Designing a minibinder against a glutathione S-transferase

The target is the N-terminal domain of a glutathione S-transferase from Chromatiaceae.

Target sequence: MQLFYSTTSPYVRKVRVTAIEKGLDGGMDLRLCDAHGVDPTLRAANPLSRIPTLVLDDGSALYDSPVICAWLDNQAPWPRLIPESGPAHWAVRRTEALADGMLDDAVMVVMERRRPGPQRSAELQTVRLETLKRACARLDRDLAALPTDLNLGHIAAGCALGYLDFRLPEIDWRAPHPRLANWYASFAERPSMVETVPV

Starting binder sequence: MRRLSRRERRRLRRRGGGSTAELKAHFRKIIRYLLASGKSPERIKELLQEVAERYGVSPEEISDEEIERLIEEELEEFLKEQ

Every structure and outcome here comes from a computational prediction, and none has been measured in an experiment.

1. What happens with L47A/P59E, in the binder's third helix and a loop? Result: Predicted affinity falls sharply from that of the starting design, which remains the current lead. L47 rests against target E189 and V194, while P59 has no stable contact. The variant cannot be placed on the target with confidence. Alanine may be too short to fill leucine's space, but replacing proline could also affect the fold.

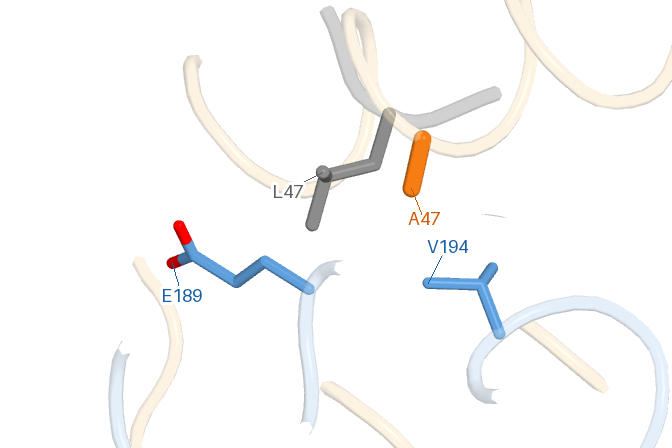
L47A is overlaid on the earlier pose beside target E189 and V194, with the old side chain gray, the new one orange and target residues blue. Only one of the repeated predictions is pictured each time, with dashes for its possible hydrogen bonds; a bond that most other predictions lack is treated as absent in the text.

2. How does the binder fare with R43M/Y55F, both in its third helix? Result: It is expected to be a much weaker binder, with no reliable pose. In the current lead, R43 forms a salt bridge with target E189, and Y55 hydrogen-bonds to target E195. Methionine has no charge and phenylalanine no hydroxyl, so either substitution could leave a glutamate without its partner.

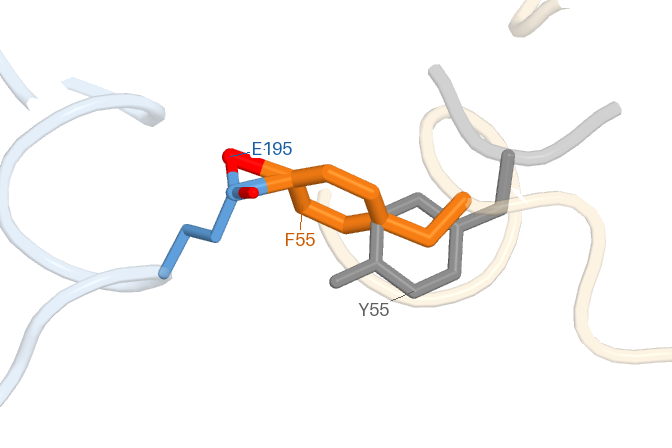
Y55F is shown with target E195.

3. What does R15N/R43K do, in the first and third helices? Result: The modelled interaction gets stronger, and this design becomes the current lead. R15 hydrogen-bonds to the backbone of target D25 and M28, whereas N15 bonds to that of M28 and L30. Asparagine's short amide, both donor and acceptor, plausibly suits this exposed strand. K43 preserves the salt bridge with target E189, and binder L12 now touches target D25. Either substitution could account for the gain.

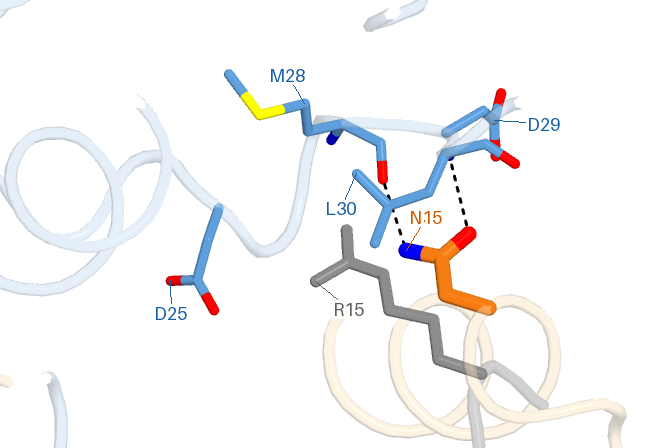
R15N is shown with target D25, M28, D29 and L30.

4. What follows from H26F/K39W, in the second helix and the loop after it? Result: The design is predicted to bind far worse, and its placement becomes uncertain. H26 only grazes target E195, but K39 hydrogen-bonds to the backbone of target A185 and pairs with the charge of E189. Bulky, neutral tryptophan cannot form that salt bridge, a likely cost, though F26 may contribute too.

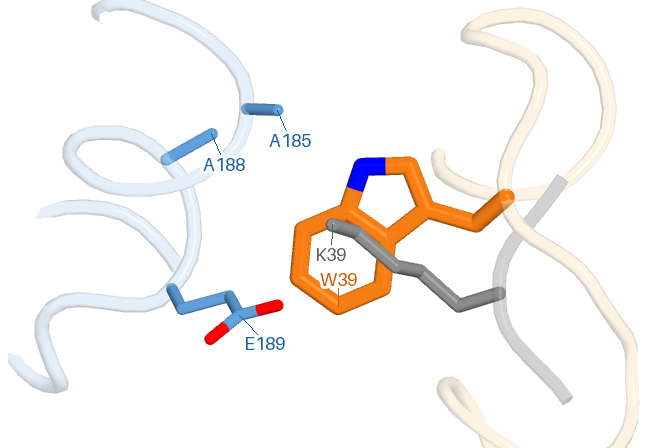
K39W is shown with target A185, A188 and E189.

5. How does E8S/Y33L/K39Y compare, spanning the first two helices and a loop? Result: Predicted affinity drops steeply, and no dependable pose emerges. In the current lead, E8 lies against target G26, and the Y33 ring covers target V197 and P198. The variant gives up that ring along with the K39 charge facing target E189. Both losses could matter, and this design cannot separate them.

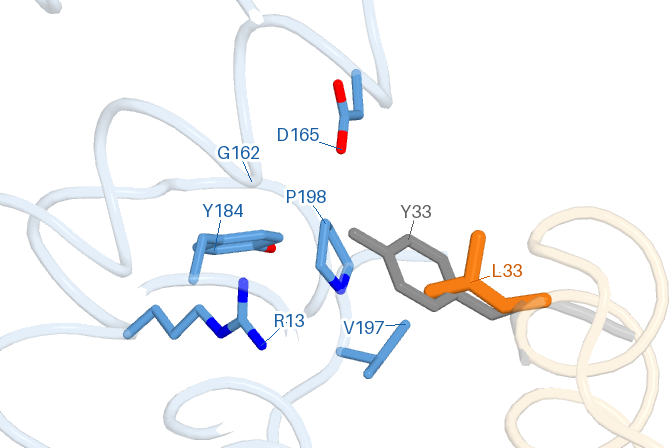
Y33L is shown with target R13, G162, D165, Y184, V197 and P198.

6. What is the effect of M1E/V51N/R54H, at the N-terminus and in the third helix? Result: The modelled interaction gets much weaker. E1 loses methionine's contact with target I20, and N51 keeps target V194 but not E195. H54 touches target P191 instead of forming arginine's salt bridges with D25 and E195, probably because histidine is shorter and mostly neutral. The binder shifts, and its R2, E8 and R11 lose contacts with the target loop at G23 and G26.

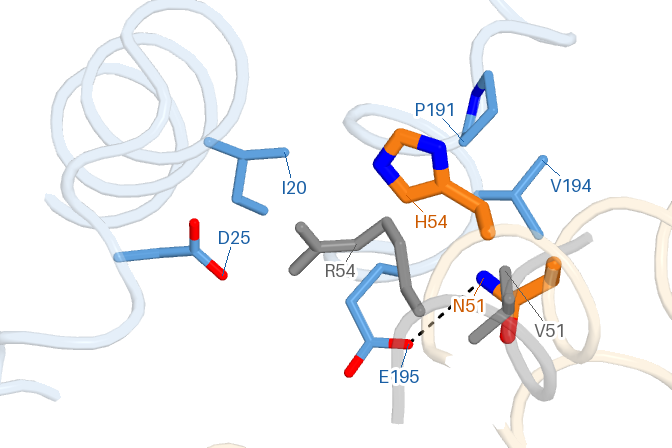
V51N and R54H are shown with target I20, D25, P191, V194 and E195.

7. Where does L23M/K29Q/E50V, in the second and third helices, take the design? Result: It is predicted to bind better and takes over as the current lead. Position 23 has no consistent target contact before or after, and Q29 leans on target V199 as lysine did. V50 replaces a charged side chain against nonpolar target P191, which may be a better match. Binder L12 loses touch with target D25. With so little change in contacts, the source of the gain is unclear.

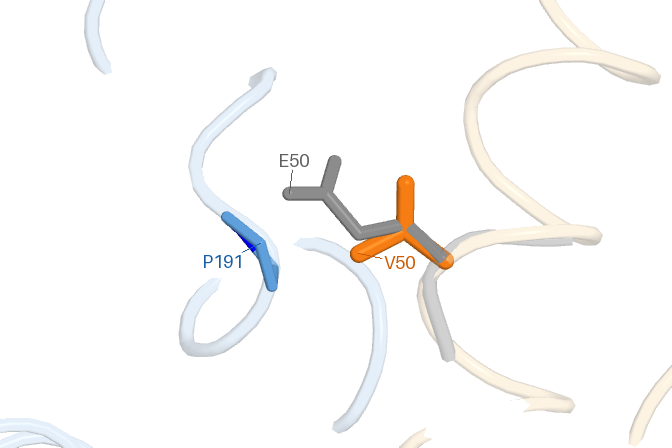
E50V is shown with target P191.

8. What comes of E8S/R14H/V50S, in the first and third helices? Result: Predicted affinity falls. Where E8 lay against target G26, S8 hydrogen-bonds to the backbone of target G23 and G26, and binder R54 gains contact with target I20. However, binder M1 and R2 let go of target I20 and G23. H14 loses arginine's faint contact with target D29, and the small, polar S50 hardly reaches target P191. The new bonds appear not to offset these losses.

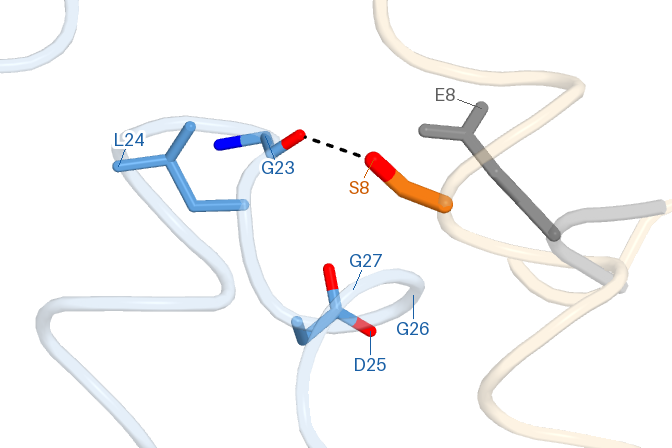
E8S is shown with target G23, L24, D25, G26 and G27.

9. How does the binder respond to E8R/N15F/Y33Q, in its first two helices? Result: A far weaker binder is expected. R8 leaves target G26, and F15, which has no amide, leaves the target strand at M28 to L30. Q33 retains target V197 but loses P198 and the hydrogen bond that tyrosine makes to the G162 backbone in the current lead. The pose moves: binder R10 and R14 find target D29 and L30, while binder M1 and R2 detach.

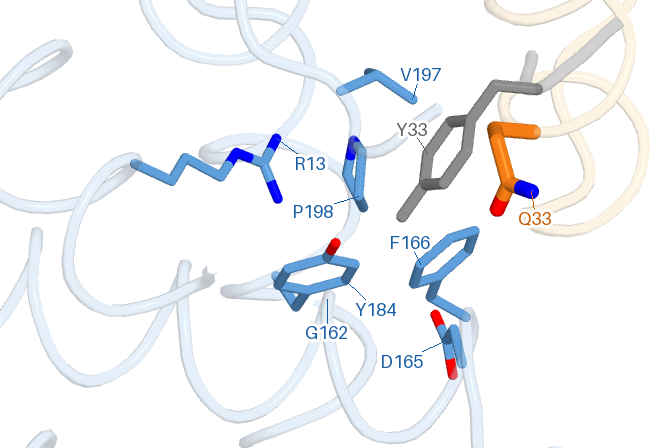
Y33Q is shown with target R13, G162, D165, F166, Y184, V197 and P198.

10. What about Y33F/L34F/R54A, in the second and third helices? Result: The modelled interaction weakens greatly, leaving no trustworthy pose. F33 lacks the hydroxyl that reaches the target G162 backbone, F34 adds bulk where leucine just brushes target V194, and A54 cannot pair with target D25 and E195. Any of these could be responsible.

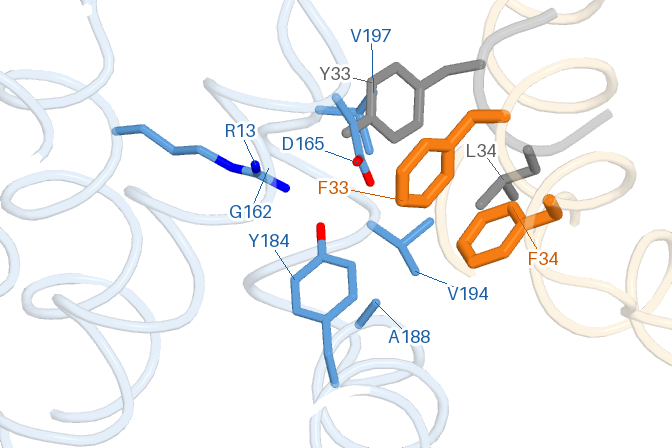
Y33F and L34F are shown with target R13, G162, D165, Y184, A188, V194 and V197.

11. What does N15M do on its own, in the first helix? Result: The design is predicted to bind worse. Methionine still touches target L30, but loses asparagine's hydrogen bonds to the M28 and L30 backbone and its contact with D29. Binder R11 also stops packing against target D29. This suggests that the strand needs a hydrogen-bonding partner, and that nonpolar contact is no substitute.

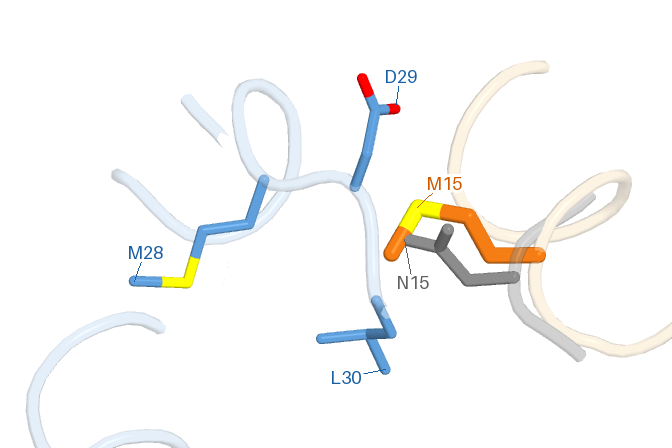
N15M is shown with target M28, D29 and L30.

12. How does G16L, also in the first helix, turn out? Result: Predicted affinity rises, making this the current lead. Neither glycine nor leucine holds a contact with the target. Elsewhere, binder L12 regains target D25 and binder I30 loses target V197, which does not clearly explain the gain. Leucine favors helices more than glycine does, so it may steady the segment carrying N15.

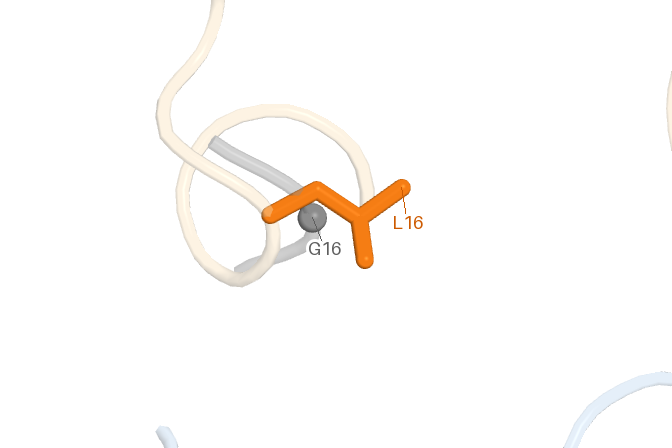
G16L is shown, with no target residue near enough to draw.

13. What changes with R3E/L12K, in the N-terminal loop and first helix? Result: Predicted affinity stays about level, so the current lead is kept. Position 3 has no lasting target contact with either charge. K12 trades leucine's packing on target D25 for salt bridges with D25 and E195, and binder I30 again touches target V197. These additions bring no evident net benefit.

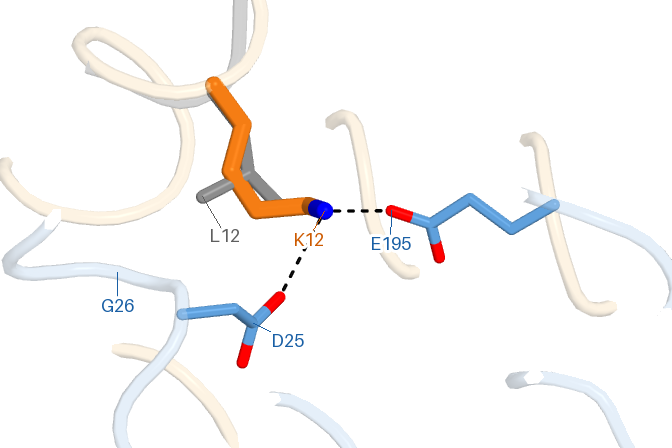
L12K is shown with target D25, G26 and E195.

14. What does E22D do in the second helix? Result: The modelled interaction is essentially unchanged, and the substitution is not kept. Neither residue engages the target, so shortening the side chain while keeping its charge probably disturbs little.

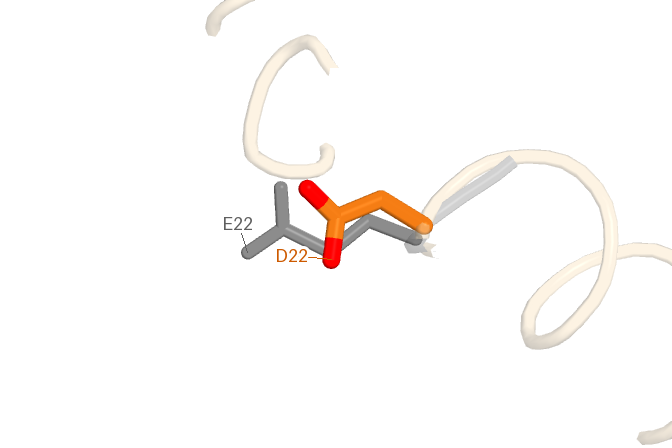
E22D is shown, with no target residue close by.

15. How does L12K fare alone? Result: It is predicted to bind about as well as the current lead, which retains leucine. Lysine again forms salt bridges with target D25 and E195. Binder R54 already pairs with both in the current lead, so another positive charge may add little once the cost of shedding water is paid.

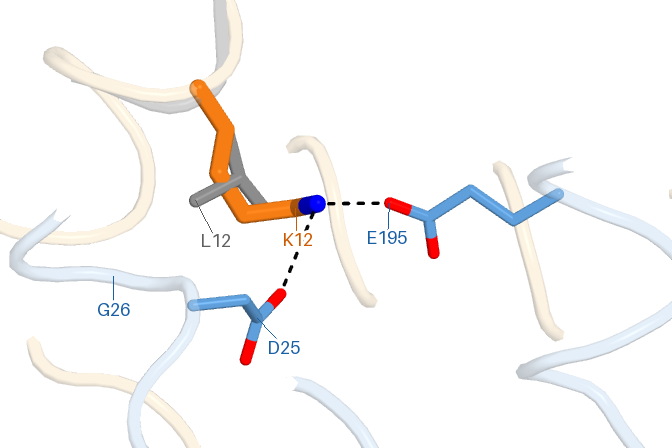
L12K on its own is shown with target D25, G26 and E195.

16. What is the outcome of Y33I, in the second helix? Result: The design is expected to be a weaker binder. Isoleucine keeps contact with target V197 but loses P198, as glutamine did. Tyrosine's long, flat ring seems to span both residues in a way these side chains cannot.

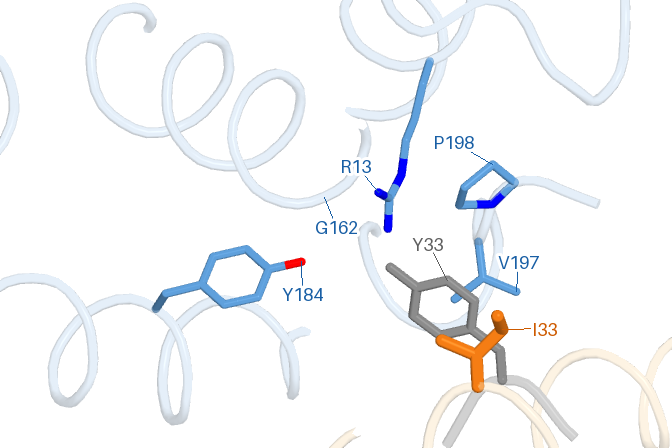
Y33I is shown with target R13, G162, Y184, V197 and P198.

17. What happens with R32A, in the same helix? Result: Predicted affinity neither rises nor falls appreciably, and the current lead stands. Neither arginine nor alanine makes a stable target contact here, and both suit a helix, which may explain the tolerance.

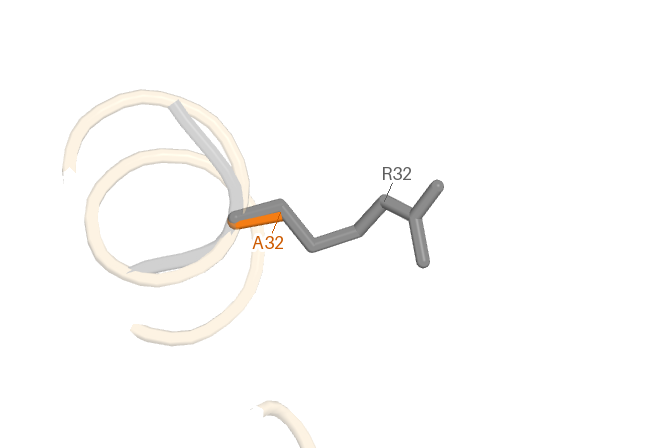
R32A is shown, with no target residue within drawing distance.

The best design overall is design 12, which carries R15N/G16L/L23M/K29Q/R43K/E50V. It has a confidently modelled interface and is predicted to bind far better than the starting design.

Final binder sequence: MRRLSRRERRRLRRNLGGSTAEMKAHFRQIIRYLLASGKSPEKIKELLQVVAERYGVSPEEISDEEIERLIEEELEEFLKEQ

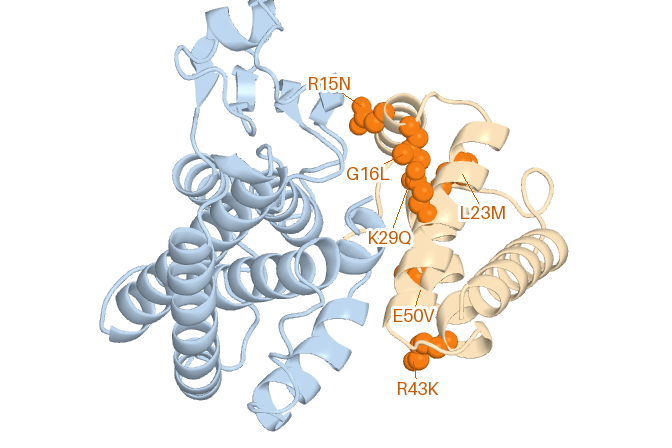
The final complex is shown with the target pale blue, the binder pale orange and the side chains that differ from the start as orange spheres.

The predictions favor a binder that meets several parts of this target at once. Single substitutions give the clearest guidance: a hydrogen-bonding side chain such as asparagine at binder position 15 for the target strand at M28 to L30, leucine rather than glycine at 16, and tyrosine at 33 across target V197 and P198.

The remaining preferences are less certain, since they rest on combined substitutions and modelled contacts. The target's acidic residues are met by binder K39 and K43 at E189, R54 at D25 and E195, the Y55 hydroxyl at E195, and R11 at D29. Nonpolar binder residues L47, V50 and V51 cover target P191 and V194, while binder M1 and R2 hold target I20 and G23.

The predictions argue against a nonpolar residue at binder position 15, a smaller side chain at 33, and removing the partners of target E189 and E195. Binder positions 3, 12, 22 and 32 tolerate the substitutions tried, and extra salt bridges from position 12 bring no predicted gain.